Researcher: How does a binder cover exposed hydrophobic side chains while satisfying the charged and polar groups beside them? That is the problem at this helical site on the lysozyme inhibitor LprI N-terminal domain-containing protein from Acetobacteraceae.

Target: MRTLLPGLLVAGMLTTQLAVAQQCARPVEKTAFDIAGLKSQLMVTALSCDAREKYNAFVSRYRSELISQERALTGYFGRSFGRRGQQEHDDYVTSLANVQSEADTRQGSAFCQKNIGLFDQVMALPPGTDLPGFAANRGDIVQPITVITCTEPVHVTRTASAAPAVSHRHR

Starting 67-residue minibinder: NKYITEINILYKLLIGIIKSNTAPDSPEGIKMIAAVTDTYDKAMKAVDDGDSDEVRANLRILWKALL

Modeller: The binder meets it with helices 1 and 3. All structures and effects on binding here are computed, not measured.

Researcher: In helix 1, binder I17 rests against target Y55. How does I17Q affect the favourability of binding?

Modeller: It is predicted to rise, making this the incumbent, the design we build on. Q17 only grazes target N56 and V59, and two hydrogen bonds vanish elsewhere. A polar residue may suit this edge, though the contacts don't explain the gain.

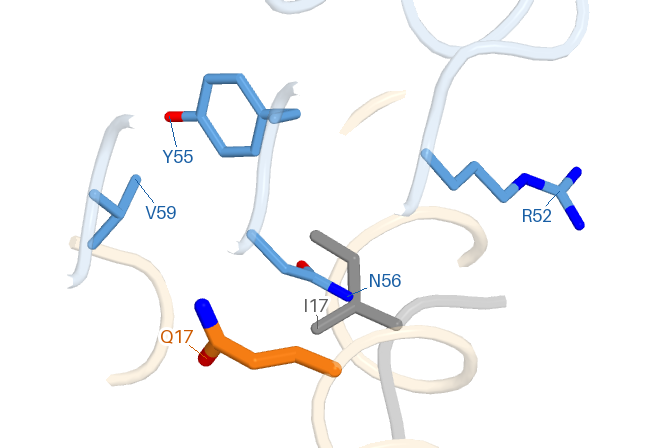
I17Q near target R52, Y55, N56 and V59, with the old side chain gray, the new orange and target residues blue. Throughout, dashed lines are the polar contacts of just the one model drawn; the text counts only contacts that most of the models share.

Researcher: In helix 3, binder R56 lies against target Q87 and D90. True or false: R56A binds less tightly than the incumbent.

Modeller: True, far less tightly in the prediction, with no reliable pose. Alanine probably lacks the reach and charge for this acidic patch.

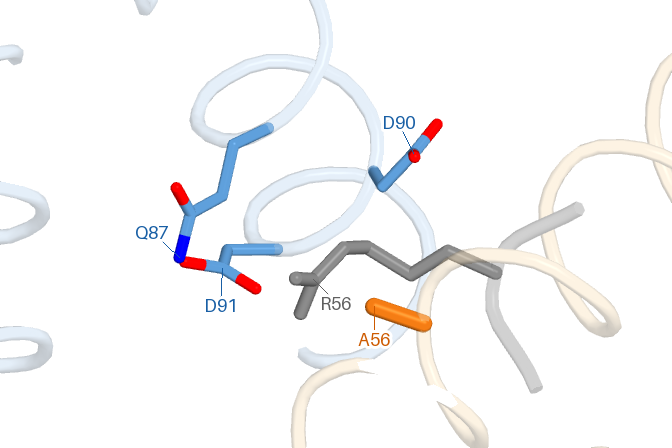
R56A near target Q87, D90 and D91.

Researcher: Binder D53 has no steady contact, and L59 brushes target T94. Would D53T with L59T make a stronger or weaker candidate?

Modeller: Weaker, as modelled. Neither threonine holds a contact, and binder W63 loses target K39 and E70. Two beta-branched residues might unsettle helix 3, but their effects can't be separated.

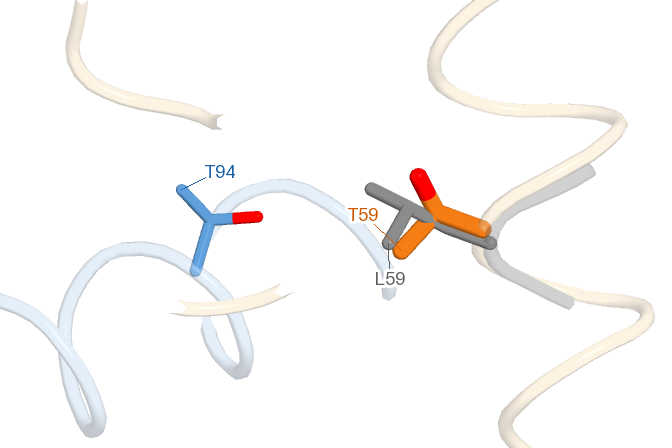
L59T near target T94.

Researcher: Binder L66 sits against target M43 and Y55. Does L66I outperform the incumbent?

Modeller: Yes, by a large computed margin, so it is kept. I66 only skims M43, binder L67 gains a backbone hydrogen bond to target R63, and binder W63 loses target K39 and E70. These shifts don't readily explain so large a gain.

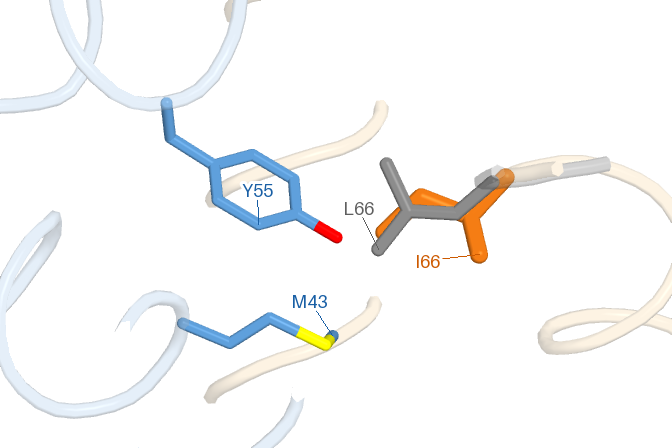
L66I near target M43 and Y55.

Researcher: Binder I9 nestles against target M43 and L47. Is I9F a good or bad idea?

Modeller: Bad: predicted binding drops sharply, and no dependable pose emerges. The ring is probably too bulky here.

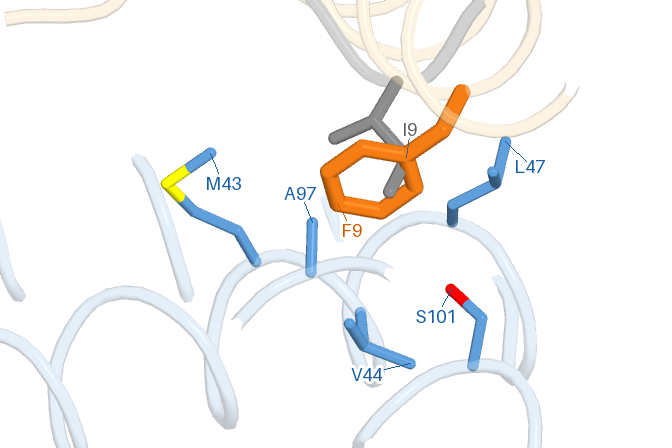
I9F near target M43, V44 and L47.

Researcher: Binder G16 makes no lasting contact. Might G16S bind more poorly?

Modeller: No, similar binding is expected, so glycine stays. Serine meets target R52 and hydrogen-bonds to N56, perhaps only repaying the cost of displacing water.

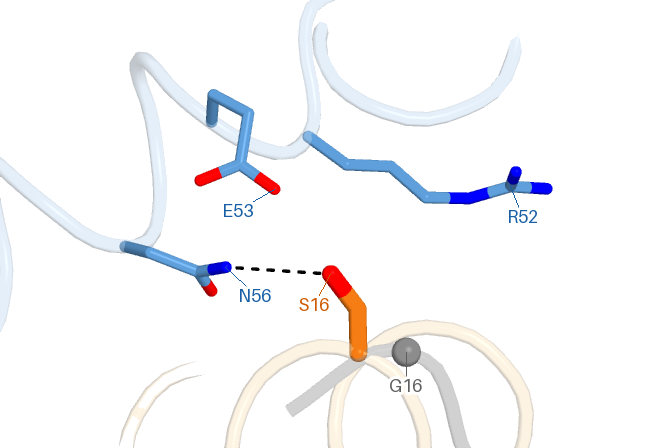
G16S near target R52, E53 and N56.

Researcher: Binder R60 contacts target Q86 and forms a salt bridge with D90. What does R60T do to the favourability of binding?

Modeller: It falls steeply in the prediction, leaving the pose uncertain. Short, neutral threonine presumably cannot replace that ion pair.

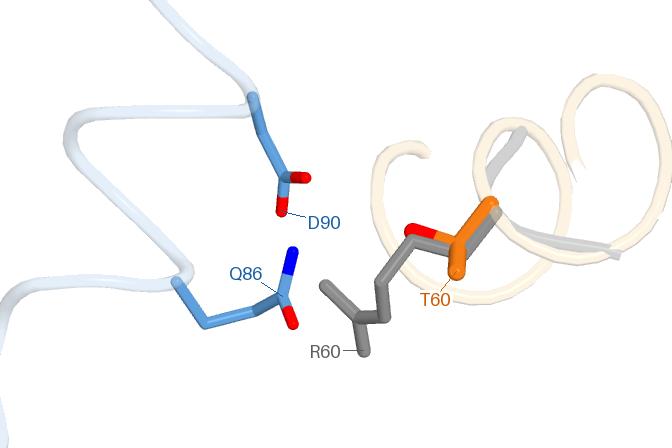
R60T laid onto the earlier design's pose, near target Q86 and D90.

Researcher: Binder W63 leans on target M43 and V93. True or false: W63R binds less tightly.

Modeller: False; it is predicted to bind more tightly and becomes the incumbent. The arginine keeps V93, forms a salt bridge with target D90, and hydrogen-bonds to D90's backbone and T94. Binder R56 also gains a salt bridge to target D91. A cation seems to use this acidic neighbourhood better.

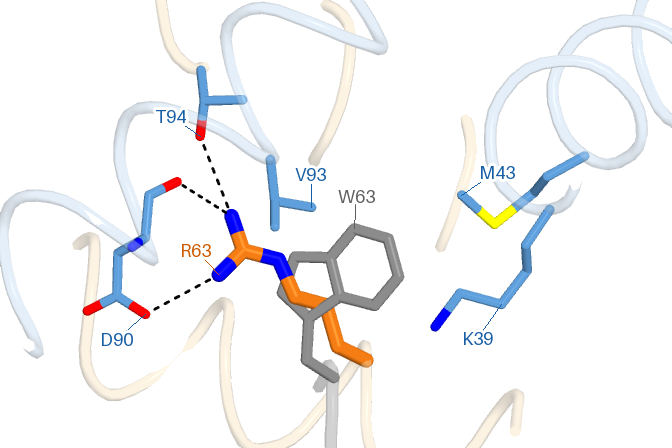
W63R near target M43, D90, V93 and T94.

Researcher: Binder I9 now rests on just target L47. Is I9L a stronger or weaker candidate?

Modeller: Neither, as computed, so isoleucine stays. Leucine reaches target M43, V44 and L47, but binder L10 loses M43, possibly an even trade.

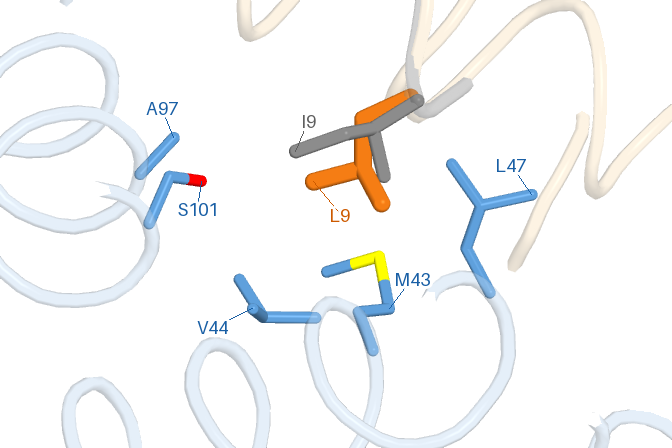
I9L near target M43, V44 and L47.

Researcher: Binder A23 sits in a loop without steady target contact. Is it correct that A23P outperforms the incumbent?

Modeller: No, predicted binding is on par, and alanine stays. Proline makes no lasting contact either, and the loop apparently tolerates it.

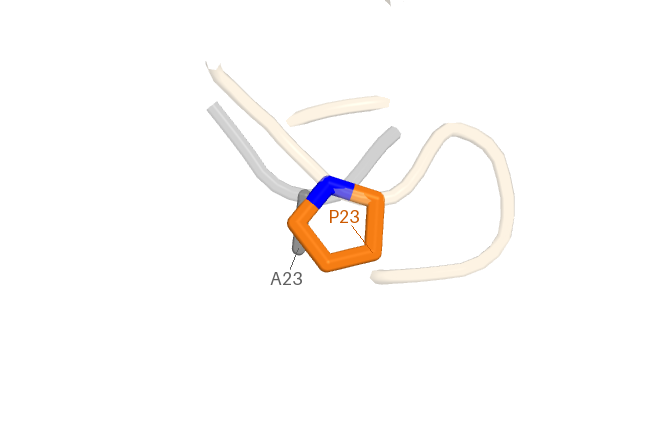
A23P, with no target residue close enough to draw.

Researcher: Binder Y3 grazes target D91 and T94, while binder L13 touches target M43, A46, L47 and R52. Y3M with L13F: good or bad idea?

Modeller: Bad; modelled binding drops. M3 grazes the same pair, F13 adds target Y55 and a backbone hydrogen bond to R52, and binder E6 loses target V93. The ring may shift helix 1, but either change could be responsible.

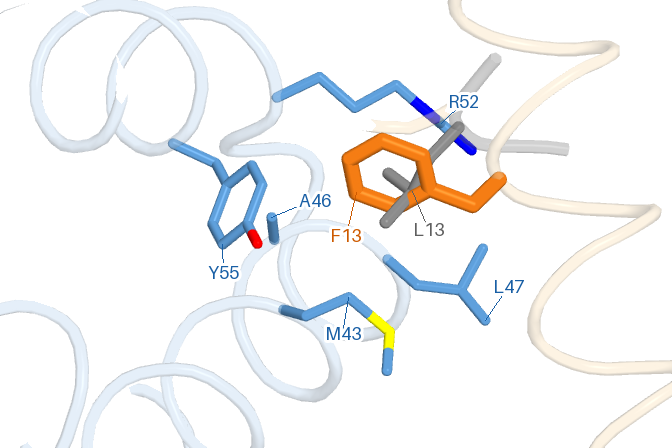
L13F near target M43, A46, L47, R52 and Y55.

Researcher: This step pairs L13F with R56Q, replacing the binder arginine that touches target Q87 and D90 and pairs with D91. Might it bind more poorly?

Modeller: Yes, far poorer binding is expected. F13 contacts target M43, Y55 and R52 but leaves A46 and L47. Q56 touches D90 and hydrogen-bonds to target T94, without the salt bridge. Lost charge would fit the R56A result, though this step doesn't isolate it.

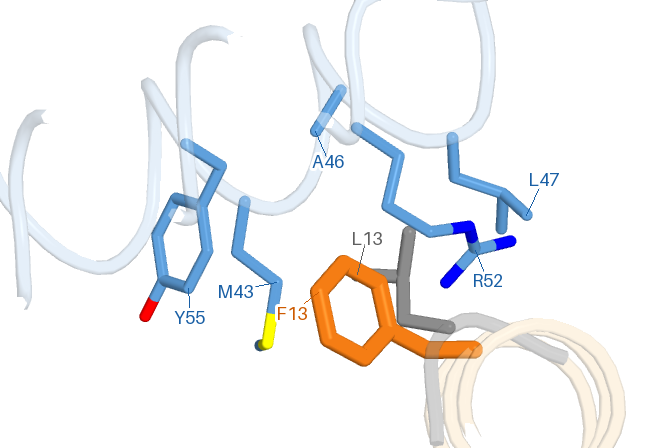
L13F, made alongside R56Q, near target M43, R52 and Y55.

Researcher: Binder R60 bonds to target Q86 and D90. Binder L67 touches target L66 and I67, with a backbone hydrogen bond to target R63. How does R60K with L67F affect favourability?

Modeller: It is predicted to fall greatly. Lysine keeps the D90 bridge but loses the Q86 hydrogen bond, F67 moves onto target V59 and R63, and binder R56 loses its bridge to target D91. Either change might disturb helix 3's seating.

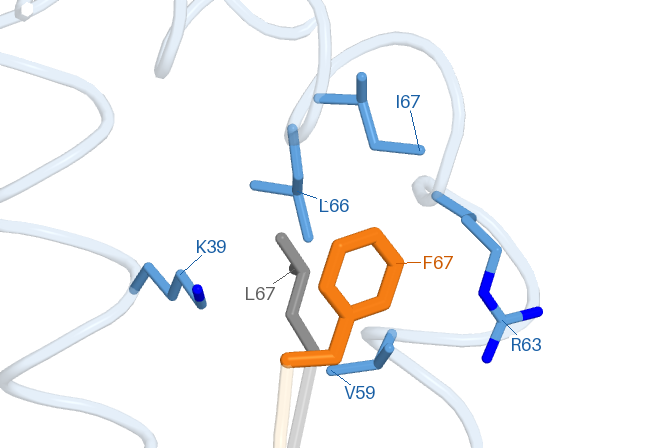
L67F near target V59, R63, L66 and I67.

Researcher: Binder R63 engages target D90, V93 and T94. True or false: R63S binds less tightly.

Modeller: True, by a wide predicted margin. Serine holds no steady contact, probably being too short to reach.

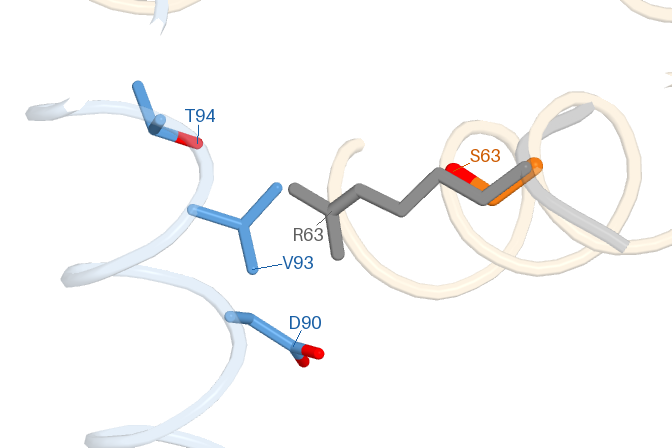
R63S near target D90, V93 and T94.

Researcher: Binder K12 lies across target L47. Would K12R be stronger or weaker?

Modeller: Neither; it is modelled as equivalent, so lysine stays. Arginine also touches L47, suggesting either aliphatic stem serves.

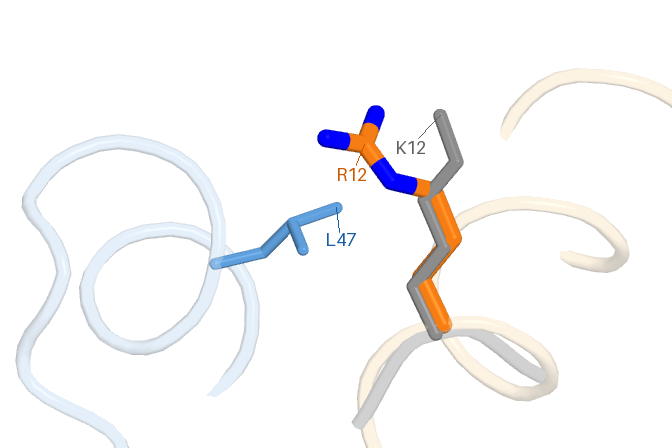
K12R near target L47.

Researcher: Binder Q17 now hydrogen-bonds to target N56, and binder I66 skims target M43, Y55 and V59. Does Q17R with I66L outperform the incumbent?

Modeller: It does in the prediction, and both are kept. R17 keeps the hydrogen bond and also lies against N56, while binder L66 settles onto M43 and Y55. Binder G16 and S20 gain hydrogen bonds to target R52, which may help. Neither change earns sole credit, and since isoleucine won earlier, the preference at 66 may depend on context.

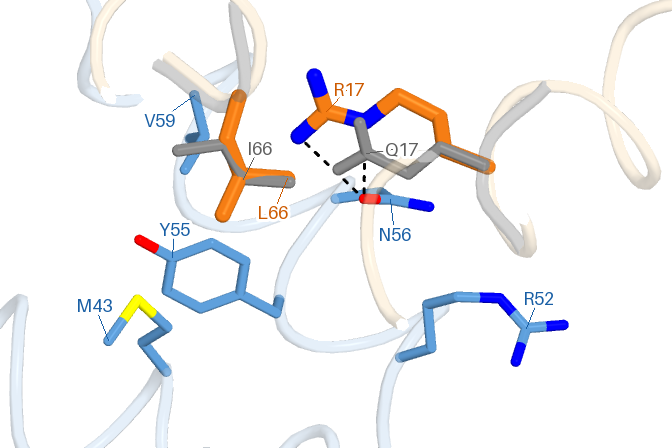
Q17R and I66L near target M43, R52, Y55, N56 and V59.

Researcher: With binder R17 against target N56, is R17T a good or bad idea?

Modeller: Neither; computed binding holds steady, and arginine stays. Threonine also hydrogen-bonds to N56, so the charge seems dispensable.

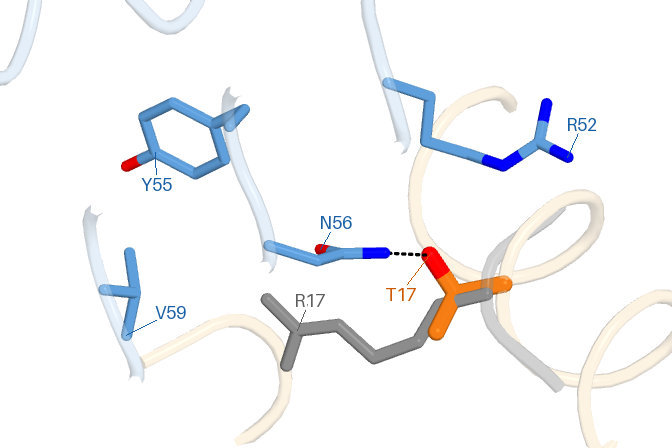
R17T near target R52, Y55, N56 and V59.

Researcher: Which design is best overall?

Modeller: The one from the Q17R and I66L step, predicted to bind far better than the start, with a confidently modelled interface. Its net changes are I17R and W63R.

Final sequence: NKYITEINILYKLLIGRIKSNTAPDSPEGIKMIAAVTDTYDKAMKAVDDGDSDEVRANLRILRKALL

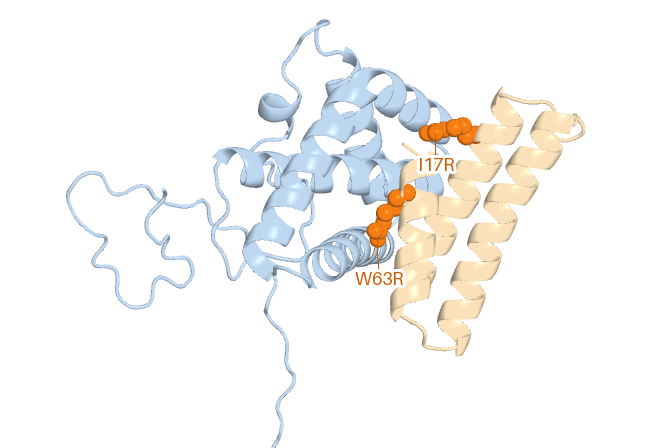
The final complex, target pale blue and binder pale orange, with side chains that differ from the start as orange spheres.

Researcher: What does this target want from a binder?

Modeller: The predictions favor arginines at binder positions 56, 60 and 63, facing the acidic patch around target D90 and D91. They favor aliphatic residues at binder 9, 13 and 66 over target M43, L47 and Y55, and a polar residue at 17 beside target N56. Binder E6 against target T94 and binder L67 against target L66 and I67 also carry the interface, though neither is changed alone.

They disfavor shortening or neutralizing those three arginines, and phenylalanine at 9. Phenylalanine at 13 or 67 and threonines at 53 and 59 are suspect, but only from paired changes. Extra contacts alone don't guarantee better predicted binding.